# Reading an antibody interface on a cation efflux protein

A serine in one loop of the target meets two heavy-chain loops of the starting antibody at once. The target is a cation efflux protein cytoplasmic domain-containing protein from an Atribacteria bacterium, possibly just one domain of it, and the binder is an Fv.

Target sequence: MGIVVSLVIFHTTYSILKVSVSTLIGEEPSEDFKAEIRKIVATTVSGDVKLHHLHSHKYGDNRELTFHIRLPADMRLEDAHRITEELEKKIKDKKNIETTIHIEPIVAKKK

Starting binder: VH: EVKLHQSGAELVNPGASVKISCKAPGYTSTFYYVEWVKQRPGHGLEWIGEIIVTLPRTNYNEKFKDKATFTADTSSNTAYMQLSSLTSDDSAVYYCAKAGFLYWGQGTTVTVSS VL: DIELTQSPSSMYASLGERVTITCKASQDIDDWLNWFQQKPGKSPKTLIYHTSLLNDGVPSRFSGSGSGQDYSLIISSLEFEDMGIYYCLQHESDDPTFGGGTKLELK

A model of the two together, with the target as the first chain:
């Protein structure tokens, strides 16, 4: 009896840990899901923002999305913020997922 | 559906200048890119440059830096390209494009007479 | 500048045939490649953006694939309306560049 109970506890502990680690490190989204998000972003914004580093995270029953976009370094913070709000809202409306967007500056070095 | 409307065809003399317009509907107070492209028979498509209207910021292909000048009017959602010191090599169809070349204007034919 | 080499420069194909057009970049462009169709007297029409994303209203017989320096446009079953010139574009760099074009003609 003690050995059987110990094996059950070990299996349960391993299963919980496996799920918890997967949740903490984030899951790589499917290629179909990435394509859908890229399409939403491409049709929502008027600029070439080069979406990359797309990841999803699950916290309990909630799912969050993170990705990077490139915006001009000399863009006003107000304009950059408005772009991210517009994208987050559109993704929430279409996919019901909360999104966090990281902005990377494009520094003009050409000319 | 996003449509870009360009100004009509131009017939101009050598050495003159021409100004082409590109109107982009539905723009809010977010940022706004316009790309300019040249197409000449036998030369394919060439990127001339871009303007980010809300900054503004221009970025020219070095080949066209002394040929093209970009401006914009945010109140009318219209971008402009001026071509100066026209020669027969400037006879082409000129396009505007938007959203990373996802949407294109109908083209403006410029003909430089001899 | 990043050079794009399209192959072939022109081709003949029959209705219903599978057509493949290639675009090779001189360096890695990280999937920032678009495909356009241009019919005589018309502006370019975007078929594919970001290597494989089908633009709205484009028939599903069109598809795109590739990575790094090597990209392809595929028409699974050629139709009469698909005649025209096809261009690739990279916009990874601050200076976007176009391929030389591929003219597709009915055999």
């Amino acid at each position: 009896m003690g050995i059987v109970v110990s094996l059950v506890i070990f299996h349960t502990t391993y299963s919980i840990l496996k799920v918890s680690v997967s949740t903490l490190i984030g899951e790589e989204p499917s290629e179909d899901f990435k394509a859908e998000i890229r399409k939403i972003v491409a049709t929502t914004v008027s600029g070439d923002v080069k979406l990359h580093h797309l990841h999803s995270h699950k916290y309990g029953d909630n799912r969050e999305l993170t990705f990077h976009i490139r915006l001009p370094a000399d863009m006003r913070l107000e304009d950059a913020h408005r772009i991210t709000e517009e994208l987050e809202k559109k993704i929430k409306d279409k996919k019901n997922i909360e999104t966090t967007i990281h902005i990377e500056p494009i520094v003009a070095k050409k000319k | 559906e996003v449509k870009l409307h360009q100004s009509g065809a131009e017939l101009v003399n050598p050495g003159a200048s021409v100004k082409i317009s590109c109107k982009a509907p539905g723009y809010t107070s977010t940022f706004y890119y316009v790309e300019w492209v040249k197409q000449r028979p036998g030369h394919g498509l060439e990127w001339i440059g871009e303007i980010i209207v809300t900054l503004p910021r221009t970025n020219y292909n070095e080949k066209f830096k002394d040929k093209a000048t970009f401006t914009a009017d945010t109140s009318s959602n219209t971008a402009y390209m001026q071509l100066s010191s026209l020669t027969s090599d400037d006879s082409a169809v000129y396009y505007c494009a938007k959203a990373g070349f996802l949407y294109w204007g109908q083209g403006t034919t410029v003909t430089v007479s001899s | 500048d990043i050079e794009l080499t399209q192959s072939p420069s022109s081709m003949y194909a029959s209705l219903g045939e599978r057509v493949t057009i290639t675009c090779k970049a001189s360096q890695d462009i990280d999937d920032w490649l678009n495909w356009f169709q241009q019919k005589p007297g018309k502006s370019p029409k975007t078929l594919i953006y970001h290597t494989s994303l089908l633009n709205d209203g484009v028939p599903s017989r069109f598809s795109g694939s590739g990575s790094g320096q090597d990209y392809s446009l595929i028409i699974s079953s050629l139709e009469f309306e698909d005649m025209g010139i096809y261009y690739c574009l990279q916009h990874e760099s601050d200076d976007p560049t176009f391929g030389g074009g591929t003219k597709l003609e009915l055999k």

All structures and outcomes here are computed, and none has been checked by experiment. HC and LC mark the binder's heavy and light chains, while unmarked residues belong to the target. Numbering is sequential along each chain. Each trial is compared with the baseline, the best design so far.

## Around the target's S46–K50 loop

Problem 1. Is LC W32Q predicted to weaken or strengthen the binder's grip?

Solution. Neither, the predicted grip is essentially unchanged. Tryptophan rests against K50 and L51, while glutamine keeps only K50. The L51 contact appears dispensable, and the starting design remains the baseline.

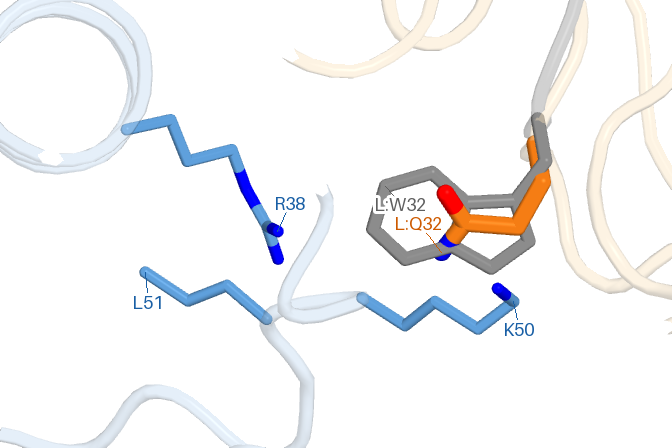
LC W32Q beside target R38, K50 and L51, with the old side chain gray, the new one orange and target residues blue. The close-ups each come from a single predicted structure, whose polar contacts are dashed; only those that persist from model to model count as bonds in the text.

Problem 2. Say we engineer HC S29L into the binder. Gain, loss, or no real change in modelled binding?

Solution. No real change. Serine has no steady partner, and the larger leucine only grazes T44 and E86, probably burying too little surface to matter.

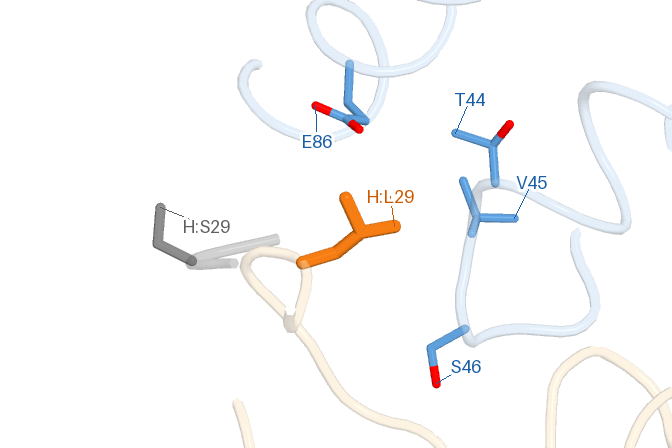
HC S29L near target T44, V45, S46 and E86, with the old binder overlaid on the new pose.

Problem 3. Briefly: LC W32D with LC H91D, and predicted binding?

Solution. The pair impairs it greatly. In the baseline, the tryptophan touches K50 and L51, and the histidine hydrogen-bonds to D48. The mutant has no reliable pose, so its contacts cannot be read. Losing both rings and placing negative charge near D48 could each contribute.

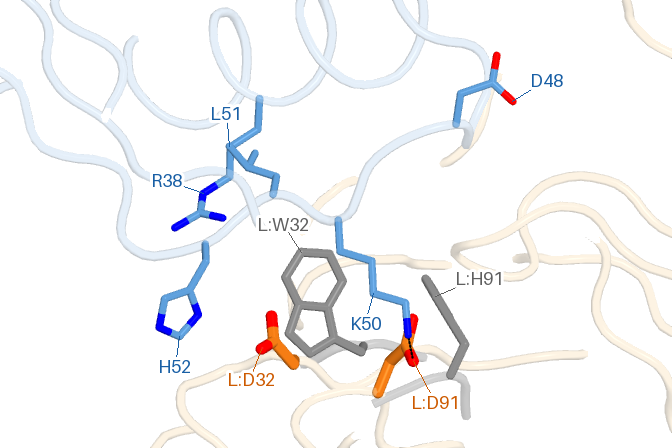
LC W32D and LC H91D with target R38, D48, K50, L51 and H52.

## The P72–I83 surface and D48

Problem 4. Should we expect HC T30I with HC L55V to weaken or strengthen the grip?

Solution. They strengthen the predicted grip. Threonine only brushes R82 and E86, whereas isoleucine settles against R82 and I83. Valine retains leucine's contacts with P72, D74 and M75, though some light-chain packing is lost elsewhere. Extra nonpolar contact with the helix may help, but this trial cannot separate the mutations. Both enter the baseline.

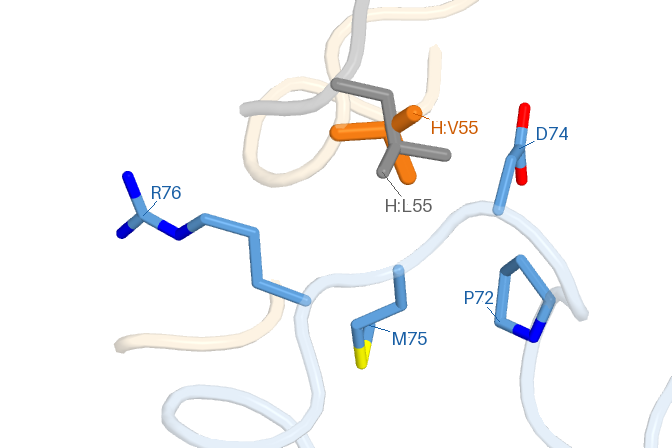
HC L55V with target P72, D74, M75 and R76.

Problem 5. Say we introduce LC H91N. Gain, loss, or no real change in predicted binding?

Solution. A large loss. Asparagine preserves the hydrogen bond to D48 and the backbone hydrogen bond to K50, but lacks histidine's packing against D48. HC V55 also loses M75. Hydrogen bonding alone seems insufficient here, which suggests that the ring's bulk matters.

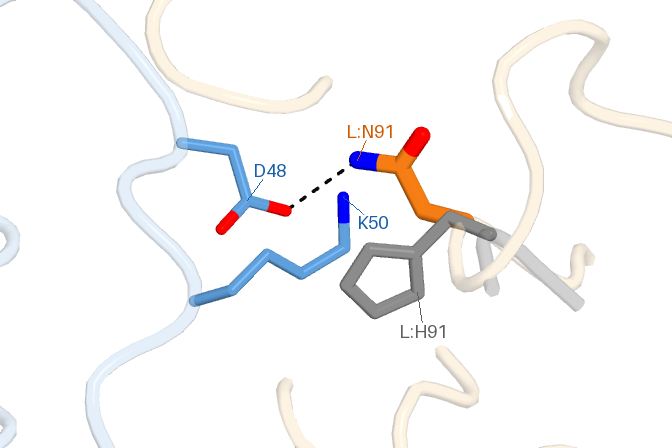
LC H91N with target D48 and K50.

## The R38–K39 helix

Problem 6. Briefly: LC L53V and computed binding?

Solution. No appreciable effect. Leucine touches R38, while valine touches A35 instead. LC H50 picks up packing against R38, and HC A99 loses its backbone bond with S46. These exchanges may roughly cancel.

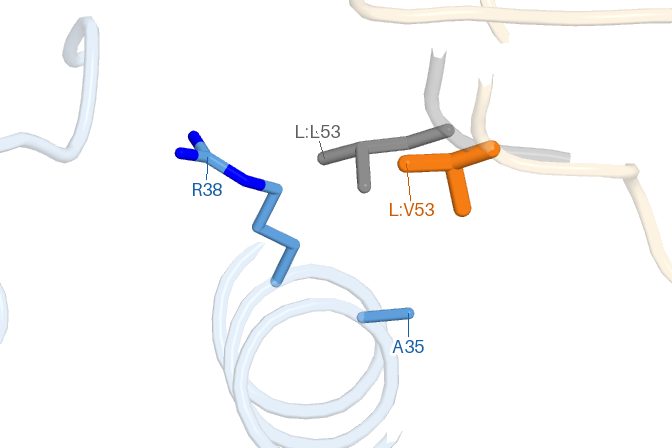
LC L53V with target A35 and R38.

Problem 7. Does LC D56Q weaken or strengthen the modelled grip?

Solution. It weakens it. Aspartate lies against K39 and forms a salt bridge, while neutral glutamine hardly reaches the lysine. Losing the charge pair is the likely cost, despite a new contact between HC Y33 and D48.

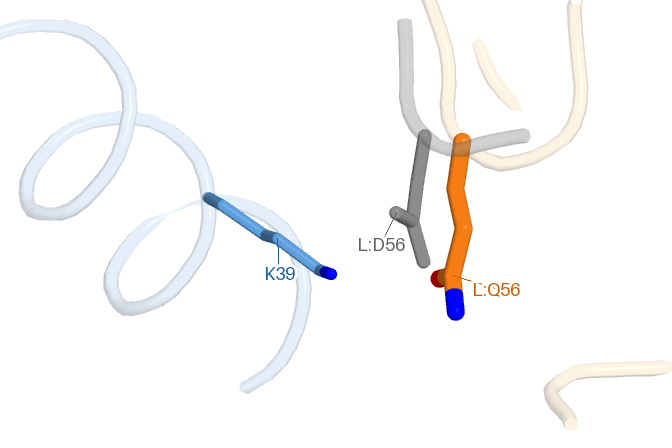
LC D56Q with target K39.

## The heavy chain along A42–D48

Problem 8. Say we build in HC T54I and HC A99N. Gain, loss, or no real change in expected binding?

Solution. A gain. Isoleucine rests on D79 as threonine does. Asparagine keeps alanine's backbone bond with S46, packs against that serine, and adds hydrogen bonds to the backbone of A42 and V45. Packing also grows elsewhere around A42 and R38. An amide suits the free backbone groups at a helix end, a plausible explanation, although neither mutation is tested alone. Both are carried forward.

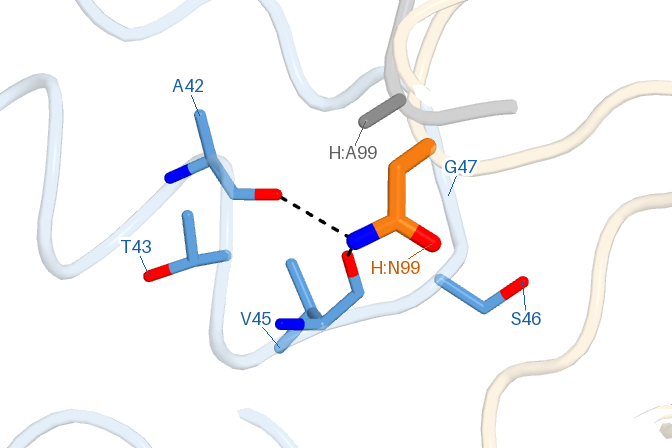
HC A99N with target A42, T43, V45, S46 and G47.

Problem 9. Briefly: HC Y33Q and predicted binding?

Solution. It improves it. Tyrosine lies against G47 and bonds to S46 through its backbone, whereas glutamine hydrogen-bonds to the backbone of D48. The pose shifts: HC S29 meets T44, HC I30 pairs backbone to backbone with T44 and S46, and some packing on A42 and R38 disappears. The slimmer side chain may let the heavy-chain loop align better with the target's. This design becomes the baseline.

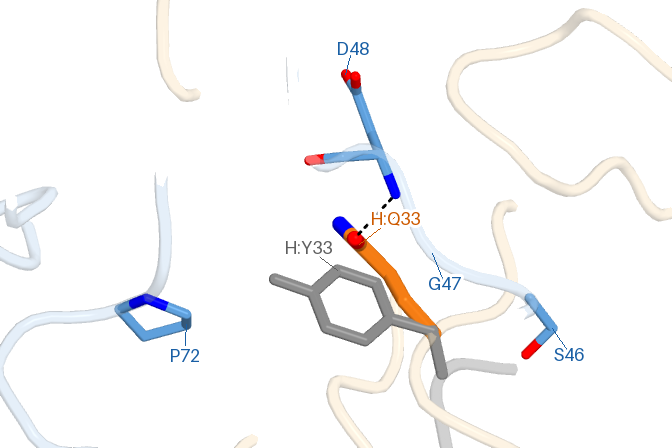
HC Y33Q with target S46, G47, D48 and P72.

Problem 10. Would HC F31M weaken or strengthen the computed grip?

Solution. Neither, it is about the same. In this baseline, phenylalanine only skims S46, and HC Y32 covers the nonpolar patch around L71 and M75. With methionine the pose shifts again, and the new residue contacts V45, G47, V49, L71, M75 and I83. However, HC I30 loses its backbone pairing with T44 and S46, so one arrangement seems to be traded for a comparable one.

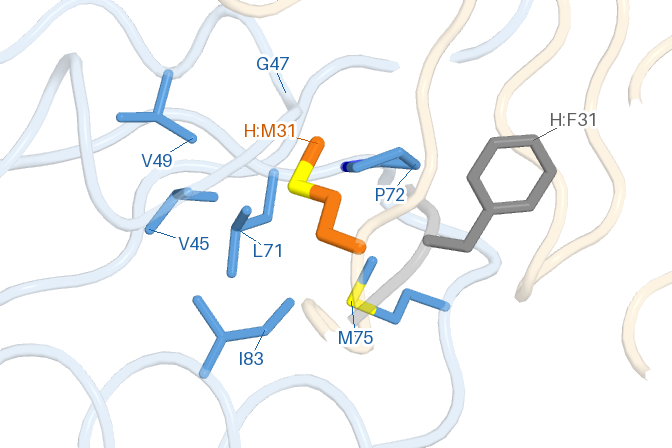
HC F31M among target V45, G47, V49, L71, P72, M75 and I83, with the old binder overlaid on the new pose.

## D48, K50 and the flanking surfaces

Problem 11. Say we combine HC I52V and LC H91M. Gain, loss, or no real change in predicted binding?

Solution. A loss. Valine keeps isoleucine's contact with P72. Methionine touches D48 but does not replace histidine's hydrogen bond to it, and the HC I30 backbone pairing also goes. Either missing interaction could matter, and the cost cannot be assigned to one mutation.

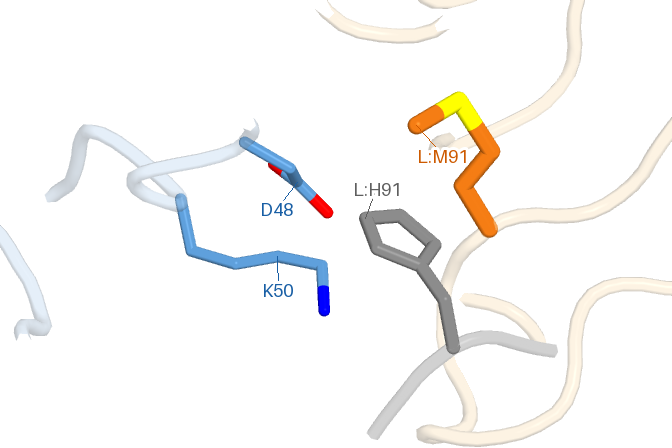
LC H91M with target D48 and K50.

Problem 12. Briefly: LC H91F and modelled binding?

Solution. It impairs it. Phenylalanine sets a ring against D48 and retains the backbone bond to K50, but its side chain cannot donate a hydrogen bond. The salt bridge from LC D30 to R70 is also lost. A ring without histidine's polar nitrogens appears to be a poorer partner for the carboxylate.

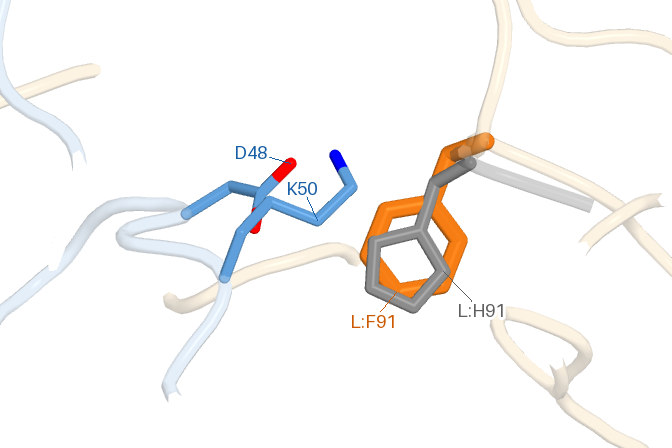
LC H91F with target D48 and K50, with the old binder overlaid on the new pose.

Problem 13. Are HC I30T and LC D94L together expected to weaken or strengthen the grip?

Solution. Neither, the expected grip barely changes. Threonine gives up isoleucine's backbone pairing and its packing against V45, I83 and E86, leaving only glancing contacts. Leucine leans on K109, which aspartate merely brushes. The mutations may offset each other, or HC I30 may matter less than its contacts suggest. The baseline keeps its isoleucine.

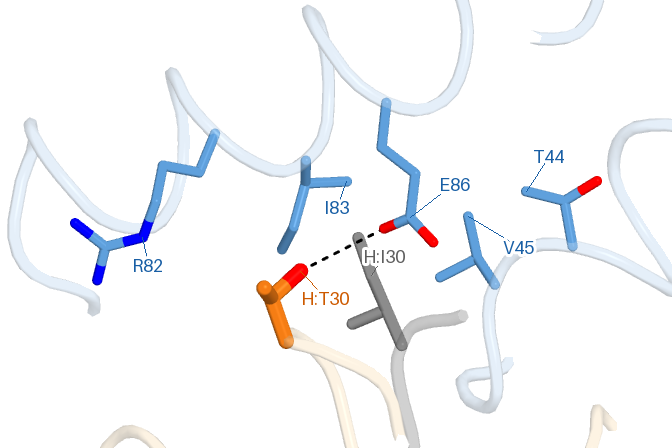
HC I30T with target T44, V45, R82, I83 and E86.

Problem 14. Say we make LC H91V. Gain, loss, or no real change in computed binding?

Solution. A large loss. Only the backbone bond to K50 survives at this position, without histidine's hydrogen bond to D48 or its packing against K50. LC D30 again loses R70. Valine is both short and nonpolar, which may explain why it costs more than phenylalanine.

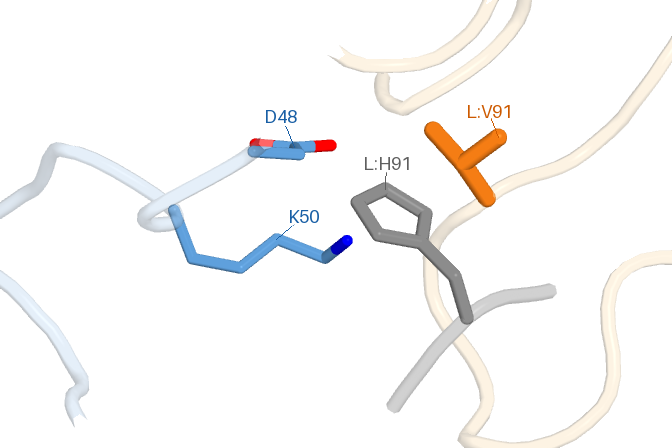
LC H91V with target D48 and K50.

## The R70–M75 region and the C-terminal tail

Problem 15. Briefly: HC Y32W and predicted binding?

Solution. No real effect. Both rings cover G47, V49, L71, P72 and M75, with tryptophan exchanging V45 for I83. Other heavy-chain contacts appear as the HC I30 backbone pairing is lost. The patch seems to accept a larger ring without rewarding it.

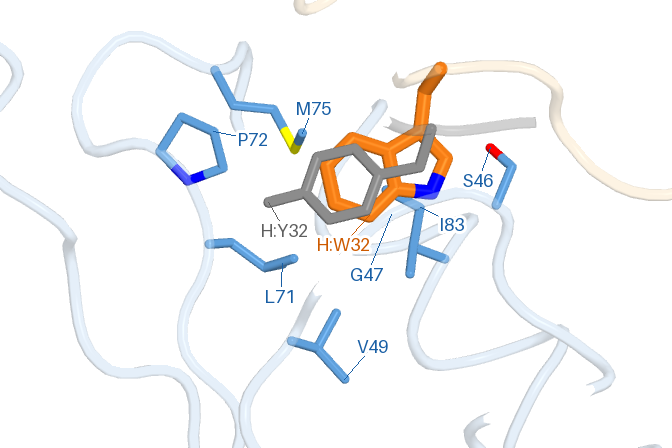
HC Y32W with target S46, G47, V49, L71, P72, M75 and I83.

Problem 16. Do LC W32F and LC D95G weaken or strengthen the modelled grip?

Solution. Neither, it is essentially unchanged. Phenylalanine keeps tryptophan's contacts with K50 and H52 and adds R70. Glycine removes aspartate's salt bridge to K109, and the LC D30 bridge to R70 also goes. New contacts between LC H50 and R38 may compensate, or those bridges may contribute little.

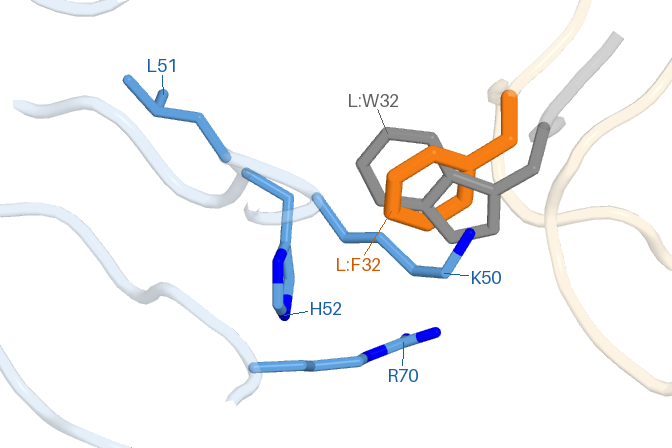
LC W32F with target K50, L51, H52 and R70.

Problem 17. Say we engineer in HC L102T and LC D94M. Gain, loss, or no real change in predicted binding?

Solution. No real change. Neither leucine nor threonine at HC 102 has a lasting target contact. Methionine rests on I106, where aspartate only skirts the tail, but this extra packing apparently adds little.

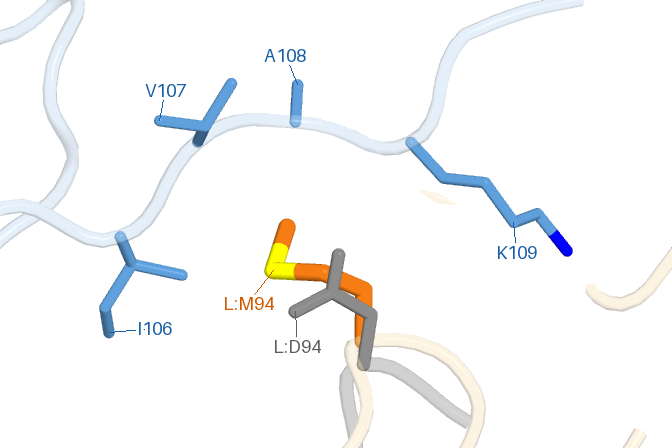
LC D94M with target I106, V107, A108 and K109.

## The whole interface

The best design is the baseline set in trial 9. It carries HC T30I, HC Y33Q, HC T54I, HC L55V and HC A99N, with the light chain unchanged. Its interface is confidently modelled, and its predicted binding is far better than that of the starting design.

Final binder: VH: EVKLHQSGAELVNPGASVKISCKAPGYTSIFYQVEWVKQRPGHGLEWIGEIIVIVPRTNYNEKFKDKATFTADTSSNTAYMQLSSLTSDDSAVYYCAKNGFLYWGQGTTVTVSS VL: DIELTQSPSSMYASLGERVTITCKASQDIDDWLNWFQQKPGKSPKTLIYHTSLLNDGVPSRFSGSGSGQDYSLIISSLEFEDMGIYYCLQHESDDPTFGGGTKLELK

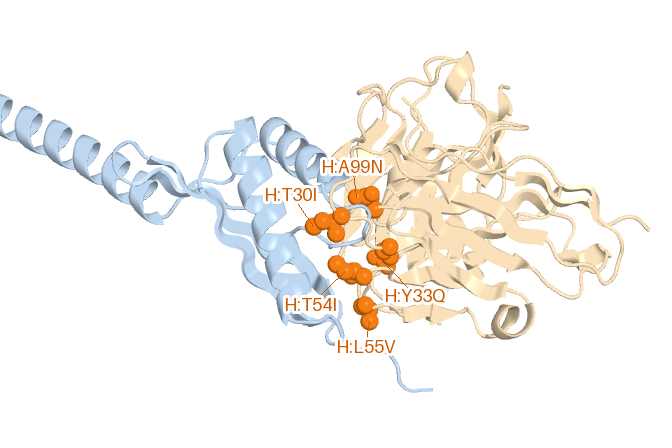
The whole final complex, with the target pale blue, the binder pale orange and side chains that differ from the start as orange spheres.

The predictions favor a binder that hydrogen-bonds to the target's backbone from A42 to D48 and covers the neighboring nonpolar patch. Amide side chains suit the first task: glutamine at HC 33 helps as a single mutation, and asparagine at HC 99 belongs to a favorable pair. For the patch, tyrosine or tryptophan serves at HC 32. Branched nonpolar residues at HC 30, HC 52, HC 54 and HC 55 pack around it, though their individual contributions are unresolved.

On the light chain, the predictions favor histidine at LC 91, probably because it offers D48 both bulk and a hydrogen bond, and aspartate at LC 56 opposite K39. Extra hydrophobic bulk at HC 29 or LC 94 shows no clear benefit. The changes to avoid are neutralizing LC D56 and replacing LC H91, especially with a small side chain.